# A nanobody against a MoaD/ThiS family protein

A phenylalanine on a helix of the target lies at the middle of this site, with a threonine, a glutamate and an asparagine on the same helix and a proline-containing loop alongside. The target is a MoaD/ThiS family protein from Candidatus Verstraetearchaeota, and the binder is a nanobody. All structures here, and all judgements of whether a substitution helps or harms binding, come from computation rather than measurement.

Target sequence: MGKVTVKFYQDIRDAAGVPSVEIEIEGPTPLTFFLENLAGRFERLKPLLGSLQTERAAAIVLVNGRAPIPISSAVLVGGEEISILPMVEGG

Starting nanobody: QVQLVESGGGLVQAGGSLRLSCAASGFTGPVRIAYWYRQAPGKEREWVAAINKSGDLIEYADSVKGRFTISRDNAKNTVYLQMNSLKPEDTAVYYCYVYDYGSYWGQGTQVTVSA

Folding the sequences together gives this model.
């Protein structure tokens, strides 16, 4: 059992309605399923979170400051900080 | 009144196969996310596989990838774990875990793989 801190940035924070949330996990949890659970708690984030495994991802997900490549490679064990940042469009 | 019941465990020789089932009852619909975990004596519980409601998101732990297959039957509200090419290190109690507006664990089913 462990806590995972999720921090929301910019327009993602506005959609979430809070700057951060702590979520307890019952055991090692794949990041993709952690994000699936998160989408169930934050209705306005569902489209964004559903896009993360597509070529049209609208956000960057960092685990302790690093982007997992691929996103399915990360397993959370408790104590991680997840940052969800908007994808910056290039010129 | 929510209940998860695992079945299908047993003793099998290395290289053999077993199919585990997790029957969910008392939920208002198909469970949203189901996981299989396992715990060997003296070790920490480890995640094995996960599946979402529609079955379009599935993940496996590296140690079982290619050998185990998770699936589900939403009409029966049952989740399955097909375990092929079993190894002695797969020996553990296997637990079904469901997150659906709360955390629910099954009682576990013993899988023993002999050399």
């Amino acid at each position: 059992m462990g806590k995972v801190t999720v921090k929301f940035y910019q327009d993602i924070r506005d959609a979430a309605g809070v700057p951060s949330v702590e979520i307890e996990i019952e055991g090692p949890t794949p990041l993709t399923f952690f994000l699936e659970n998160l989408a169930g708690r934050f209705e306005r984030l569902k489209p964004l979170l559903g896009s993360l495994q597509t070529e049209r991802a609208a956000a960057i997900v960092l685990v302790n400051g690093r982007a997992p490549i691929p996103i399915s490679s990360a397993v959370l064990v408790g104590g991680e900080e997840i940052s969800i940042l908007p994808m910056v469009e290039g010129g | 009144q929510v209940q998860l019941v695992e079945s299908g465990g047993g003793l099998v020789q290395a290289g053999g196969s077993l199919r585990l089932s997790c029957a969910a009852s008392g939920f208002t619909g198909p469970v949203r996310i189901a996981y299989w975990y396992r715990q060997a004596p003296g070790k920490e519980r480890e995640w094995v596989a996960a599946i979402n409601k529609s079955g379009d998101l599935i993940e496996y732990a590296d140690s079982v990838k290619g050998r185990f297959t998770i699936s589900r039957d939403n009409a029966k509200n049952t989740v399955y774990l097909q375990m092929n090419s079993l190894k002695p290190e797969d020996t553990a109690v296997y637990y079904c875990y469901v997150y659906d507006y709360g955390s629910y664990w099954g009682q576990g089913t013993q899988v023993t793989v002999s050399a």

Residues are numbered sequentially along each chain, not by an antibody scheme. In the starting model, the binder's CDR1 and CDR2 gather around the target's Phe33. Framework residues Tyr37 and Trp47 meet the target's loop around Pro28, while CDR3 reaches its Glu26 and Asn37. Each variant is compared with the incumbent, the best design so far.

## The end of CDR3 and the CDR1 contact

Problem: Does tryptophan in place of the binder's Ser103 push predicted affinity up or down?

Solution: Down, by a long way. Ser103, in CDR3, rests against the target's Glu26, whereas the variant cannot be placed on the target with confidence. A bulky indole may simply not fit where a small hydroxyl side chain does. The starting design remains the incumbent.

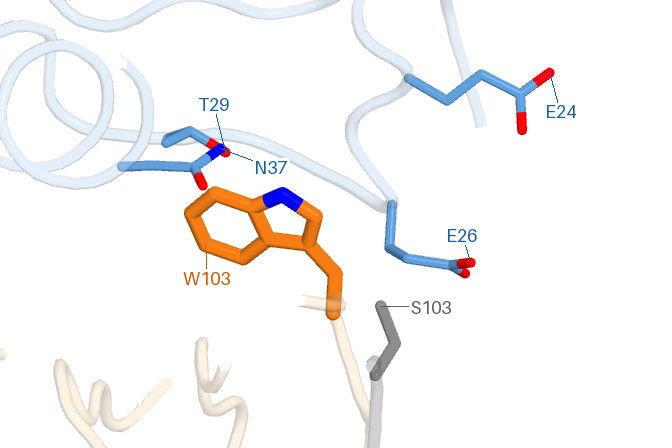
Tryptophan in place of Ser103 near the target's Glu26, with the old side chain gray, the new one orange and target residues blue. Throughout, dashed lines are the polar contacts of just the one model drawn; some don't hold up in repeat predictions, and the text doesn't count them.

Problem: With valine in place of the binder's Ile33, is the modelled complex more or less stable?

Solution: Much less stable, so isoleucine stays. This CDR1 residue lies against the target's Phe33 and Glu36, and with valine no reliable binding mode emerges. Valine is one carbon smaller and perhaps falls short of the helix.

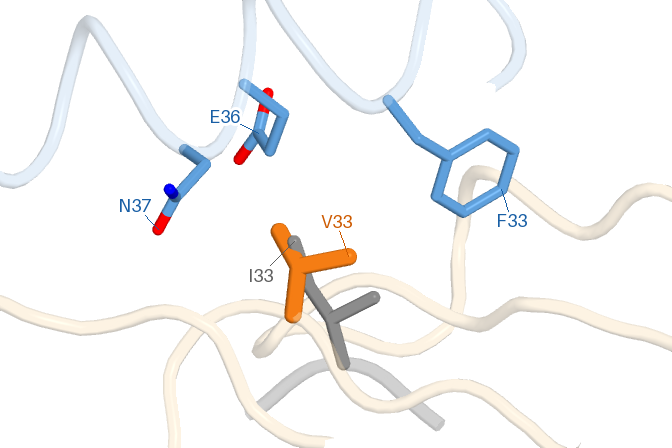
Valine in place of Ile33, with the target's Phe33, Glu36 and Asn37.

## CDR2 and the target's helix

Problem: Say we put tyrosine in place of the binder's Glu59. Gain, loss or no real change in predicted binding?

Solution: A large loss, and the substitution is dropped. Glu59 lies along the target's Pro30 and Phe33 and hydrogen-bonds to its Thr32. The variant's position on the target is uncertain. A rigid ring probably cannot reproduce that combination of a slim stem and a hydrogen-bonding tip.

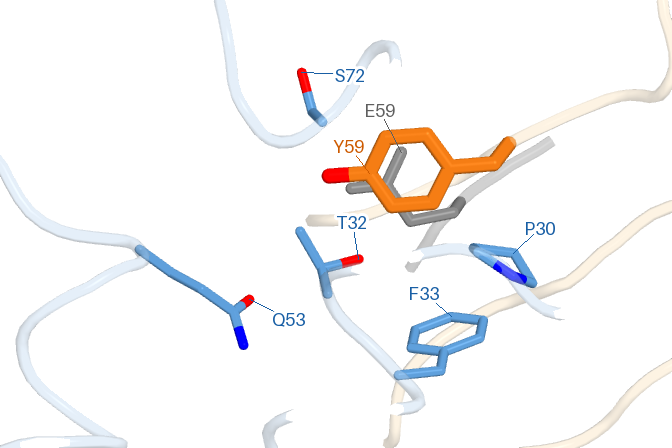
Tyrosine in place of Glu59, with the target's Pro30, Thr32 and Phe33.

Problem: Is tryptophan in place of the binder's Ile58 expected to be favourable for binding?

Solution: No, strongly unfavourable, and the incumbent stands. Ile58 only grazes the target's Phe33, yet the variant yields no trustworthy complex. So faint a contact does not explain the result, although a disturbance of neighbouring Leu57 and Glu59 in CDR2 is conceivable.

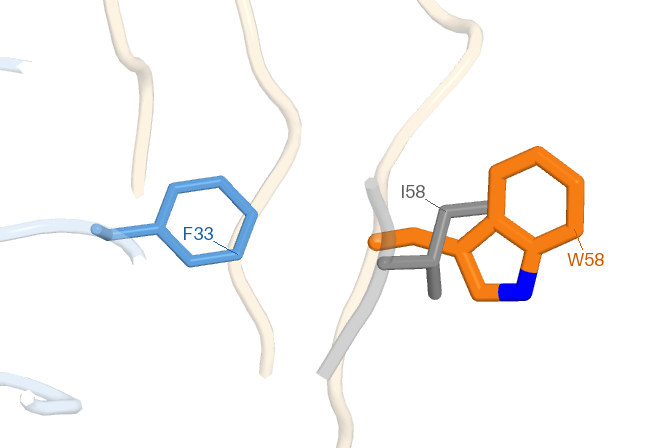
Tryptophan in place of Ile58, with the target's Phe33.

Problem: Does isoleucine in place of the binder's Leu57 favour or disfavour predicted binding?

Solution: It disfavours binding heavily, so leucine is kept. Leu57 sits against the target's Thr32 and Phe33, while the variant has no well-defined placement. The side chains are isomers, but isoleucine branches closer to the backbone, which suggests that shape matters here as well as hydrophobicity.

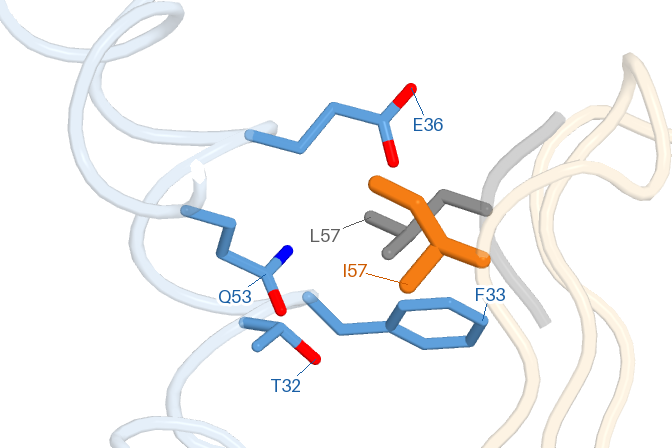
Isoleucine in place of Leu57, with the target's Thr32, Phe33 and Glu36.

Problem: What is the computed consequence for binding of leucine in place of the binder's Asn52?

Solution: Greatly reduced binding, and the variant is set aside. The amide of Asn52 hydrogen-bonds to the target's Glu36. With leucine, the arrangement of the complex becomes doubtful. Leucine has a similar outline but no polar group, so it would presumably leave the carboxylate without its partner.

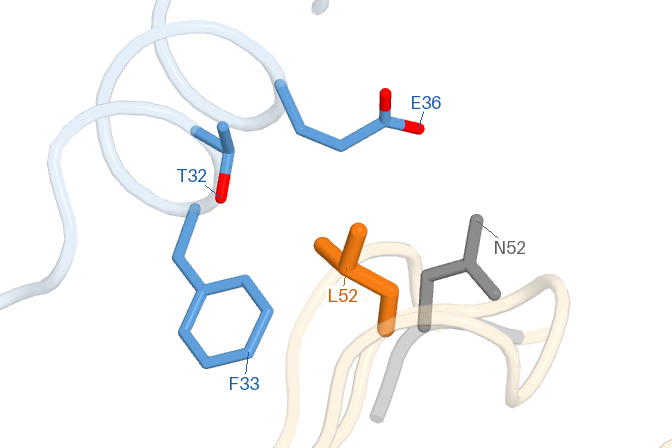
Leucine in place of Asn52, with the target's Thr32, Phe33 and Glu36.

Problem: Does arginine in place of the binder's Asn52 move predicted affinity up or down?

Solution: Sharply down, so asparagine stays. Arginine could in principle turn the hydrogen bond with the target's Glu36 into a salt bridge, but no convincing complex appears. Its long side chain may overshoot a partner that asparagine already reaches.

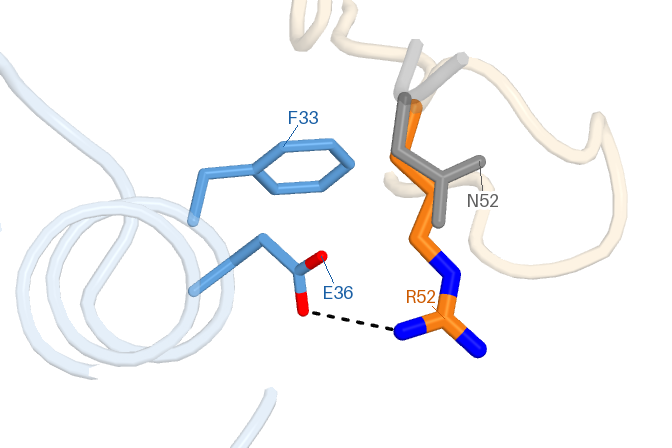
Arginine in place of Asn52, with the target's Phe33 and Glu36.

Problem: If the binder has leucine in place of Ala50, is the complex expected to be more or less stable?

Solution: Far less stable, and alanine is retained. The methyl group of Ala50 touches the target's Phe33, whereas the variant finds no dependable fit. The small residue likely leaves room for the ring, and leucine would crowd that space.

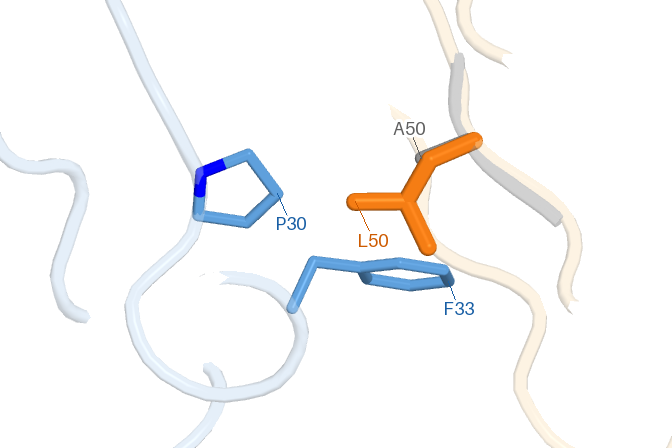
Leucine in place of Ala50, laid onto the earlier design's pose, with the target's Pro30 and Phe33.

Problem: Suppose the binder carries threonine in place of Ile58. Does modelled binding gain, lose or hold steady?

Solution: It loses heavily, leaving the incumbent unchanged. Isoleucine merely brushes the target's Phe33, and threonine, like tryptophan, leaves the binding mode unresolved. The contacts again offer no explanation. With a larger and a smaller residue both faring badly, Ile58 may help hold CDR2 in shape.

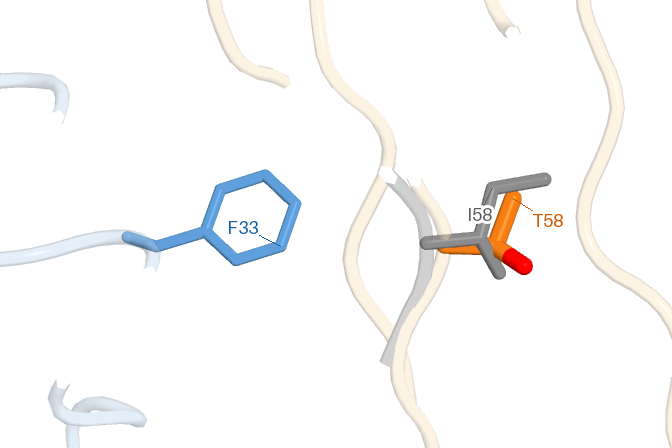
Threonine in place of Ile58, laid onto the earlier design's pose, with the target's Phe33.

## CDR3 beside the target's Glu26

Problem: Is methionine in place of the binder's Tyr97 predicted to be a favourable change?

Solution: Yes, favourable, and this variant becomes the incumbent. Tyr97 leans on the target's Glu26, and methionine does the same. The contacts therefore do not account for the gain, though a slender, flexible side chain may settle against the loop more easily than a ring.

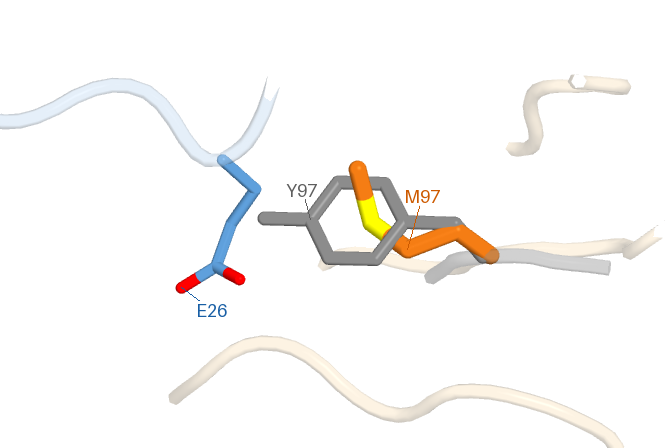
Methionine in place of Tyr97, with the target's Glu26.

## CDR2 around the target's Thr32 and Glu36

Problem: Does arginine in place of the binder's Glu59 favour or disfavour binding in the model?

Solution: It strongly disfavours binding and is not adopted. In the Met97 incumbent, Glu59 touches the target's Pro30, Thr32 and Phe33 and still hydrogen-bonds to Thr32. The variant cannot be positioned reliably. Arginine reverses the charge and offers donors where glutamate offers acceptors. Together with the tyrosine result, this suggests that the site suits a carboxylate of this reach.

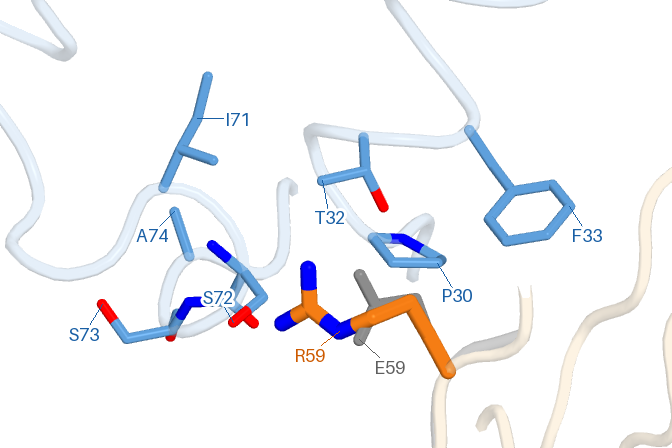
Arginine in place of Glu59, laid onto the earlier design's pose, with the target's Pro30, Thr32, Phe33 and Ser72.

Problem: What does arginine in place of the binder's Leu57 do to predicted binding?

Solution: It reduces binding greatly, so leucine stays. Leu57 now lies against the target's Glu36 as well as Thr32 and Phe33. Despite that nearby negative charge, arginine gives no credible complex. As with isoleucine, the likely cost is the loss of leucine's particular fit to the helix.

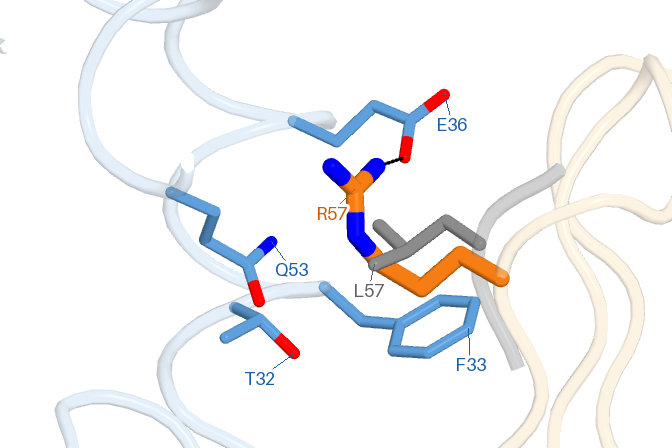
Arginine in place of Leu57, with the target's Thr32, Phe33 and Glu36.

Problem: Does tyrosine in place of the binder's Asn52 send computed affinity up or down?

Solution: Far down, and the incumbent holds. Asn52 hydrogen-bonds to the target's Glu36, while the variant's placement is in doubt. Tyrosine can donate a hydrogen bond, but only from the far end of a ring. Taken with leucine and arginine, it implies that this position needs a side chain both short and polar.

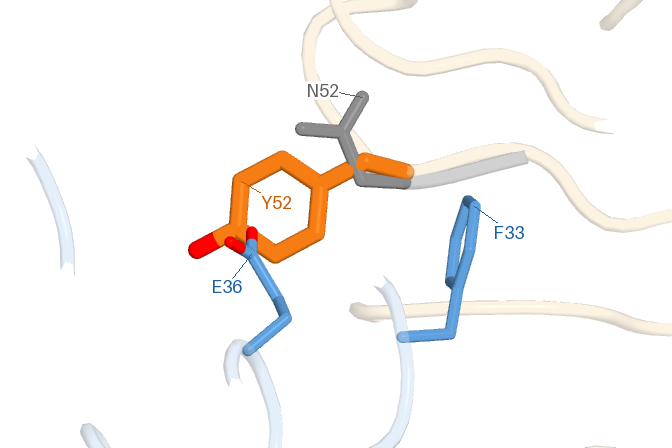
Tyrosine in place of Asn52, laid onto the earlier design's pose, with the target's Phe33 and Glu36.

## CDR1 and CDR3 around the target's Asn37

Problem: With leucine in place of the binder's Ile33, is the predicted complex more or less stable?

Solution: More stable, and Leu33 joins Met97 in the new incumbent. By now Ile33 touches the target's Phe33, Glu36 and Asn37, and leucine meets the same residues. Any advantage presumably lies in shape. Leucine carries its bulk farther from the backbone, which would also fit the poor showing of the shorter valine.

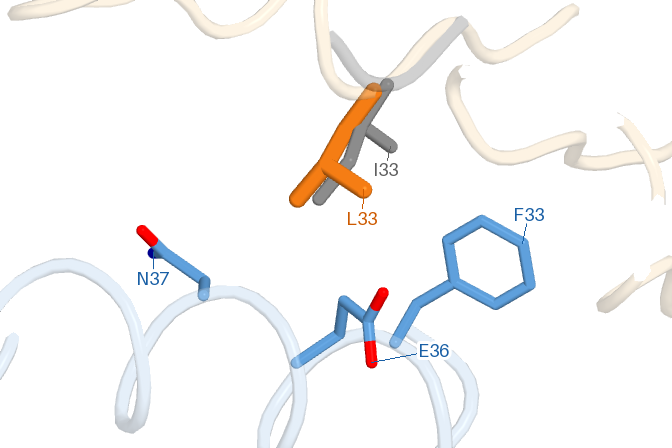
Leucine in place of Ile33, with the target's Phe33, Glu36 and Asn37.

Problem: Say we put glutamate in place of the binder's Tyr99. Gain, loss or no real change in expected binding?

Solution: A gain, and Glu99 is carried forward with Leu33 and Met97. Tyr99, in CDR3, simply rests on the target's Asn37. Glutamate keeps that contact and adds a hydrogen bond, as suits a carboxylate facing an amide. This seems to outweigh the loss of a hydrogen bond that the incumbent has between the binder's Ser103 and the target's Glu26.

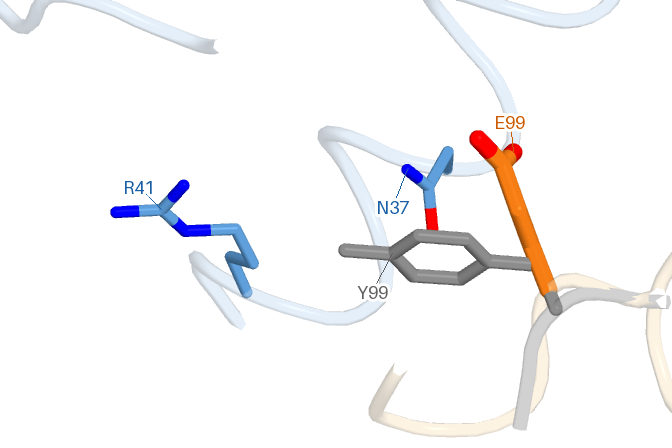
Glutamate in place of Tyr99, with the target's Asn37 and Arg41.

Problem: Is phenylalanine in place of the binder's Tyr35 favourable for predicted binding?

Solution: It is about neutral, so the incumbent keeps tyrosine. Either ring at this CDR1 position lies against the target's Phe33. Tyr35 hydrogen-bonds to the target's Asn37 in the starting design but not in the incumbent, which may be why its hydroxyl is dispensable. The variant also loses the bond from the binder's Glu99 to Asn37 without evident cost, a caution against crediting that bond alone for the previous gain.

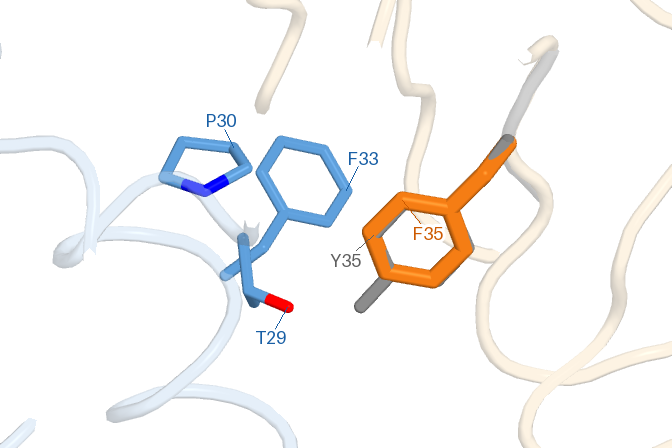
Phenylalanine in place of Tyr35, with the target's Thr29, Pro30 and Phe33.

## The whole interface

The best design has leucine in place of Ile33, methionine in place of Tyr97 and glutamate in place of Tyr99. It is predicted to bind far better than the starting nanobody, and its interface is modelled with confidence.

Final nanobody: QVQLVESGGGLVQAGGSLRLSCAASGFTGPVRLAYWYRQAPGKEREWVAAINKSGDLIEYADSVKGRFTISRDNAKNTVYLQMNSLKPEDTAVYYCMVEDYGSYWGQGTQVTVSA

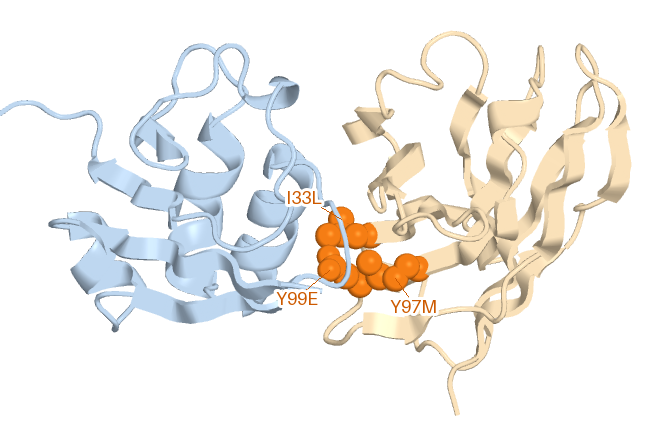
The final complex, with the target pale blue, the binder pale orange and the side chains that differ from the start as orange spheres.

The predictions favour a close-fitting, largely nonpolar surround for the target's Phe33. On the binder, that means leucine at 33 and 57, a small alanine at 50 and an aromatic ring at 35, with or without its hydroxyl. Around this core they favour polar side chains of matching reach: Asn52 for the target's Glu36, Glu59 for its Thr32 and Glu99 for its Asn37. Beside the target's Glu26, they prefer methionine to tyrosine at 97 and serine to tryptophan at 103.

Other binder contacts appear in the final model but are untested by substitution. Tyr37 and Trp47 cover the target's loop around Pro28, Trp105 hydrogen-bonds to its Glu26, and Arg32 hydrogen-bonds to the backbone of its Glu36.

The predictions argue against added bulk at binder positions 50, 52, 59 and 103, against arginine at 52, 57 or 59, and against tryptophan or threonine in place of Ile58. They also warn against assuming that a conservative substitution is safe, since valine at 33 and isoleucine at 57 each bring a large predicted loss.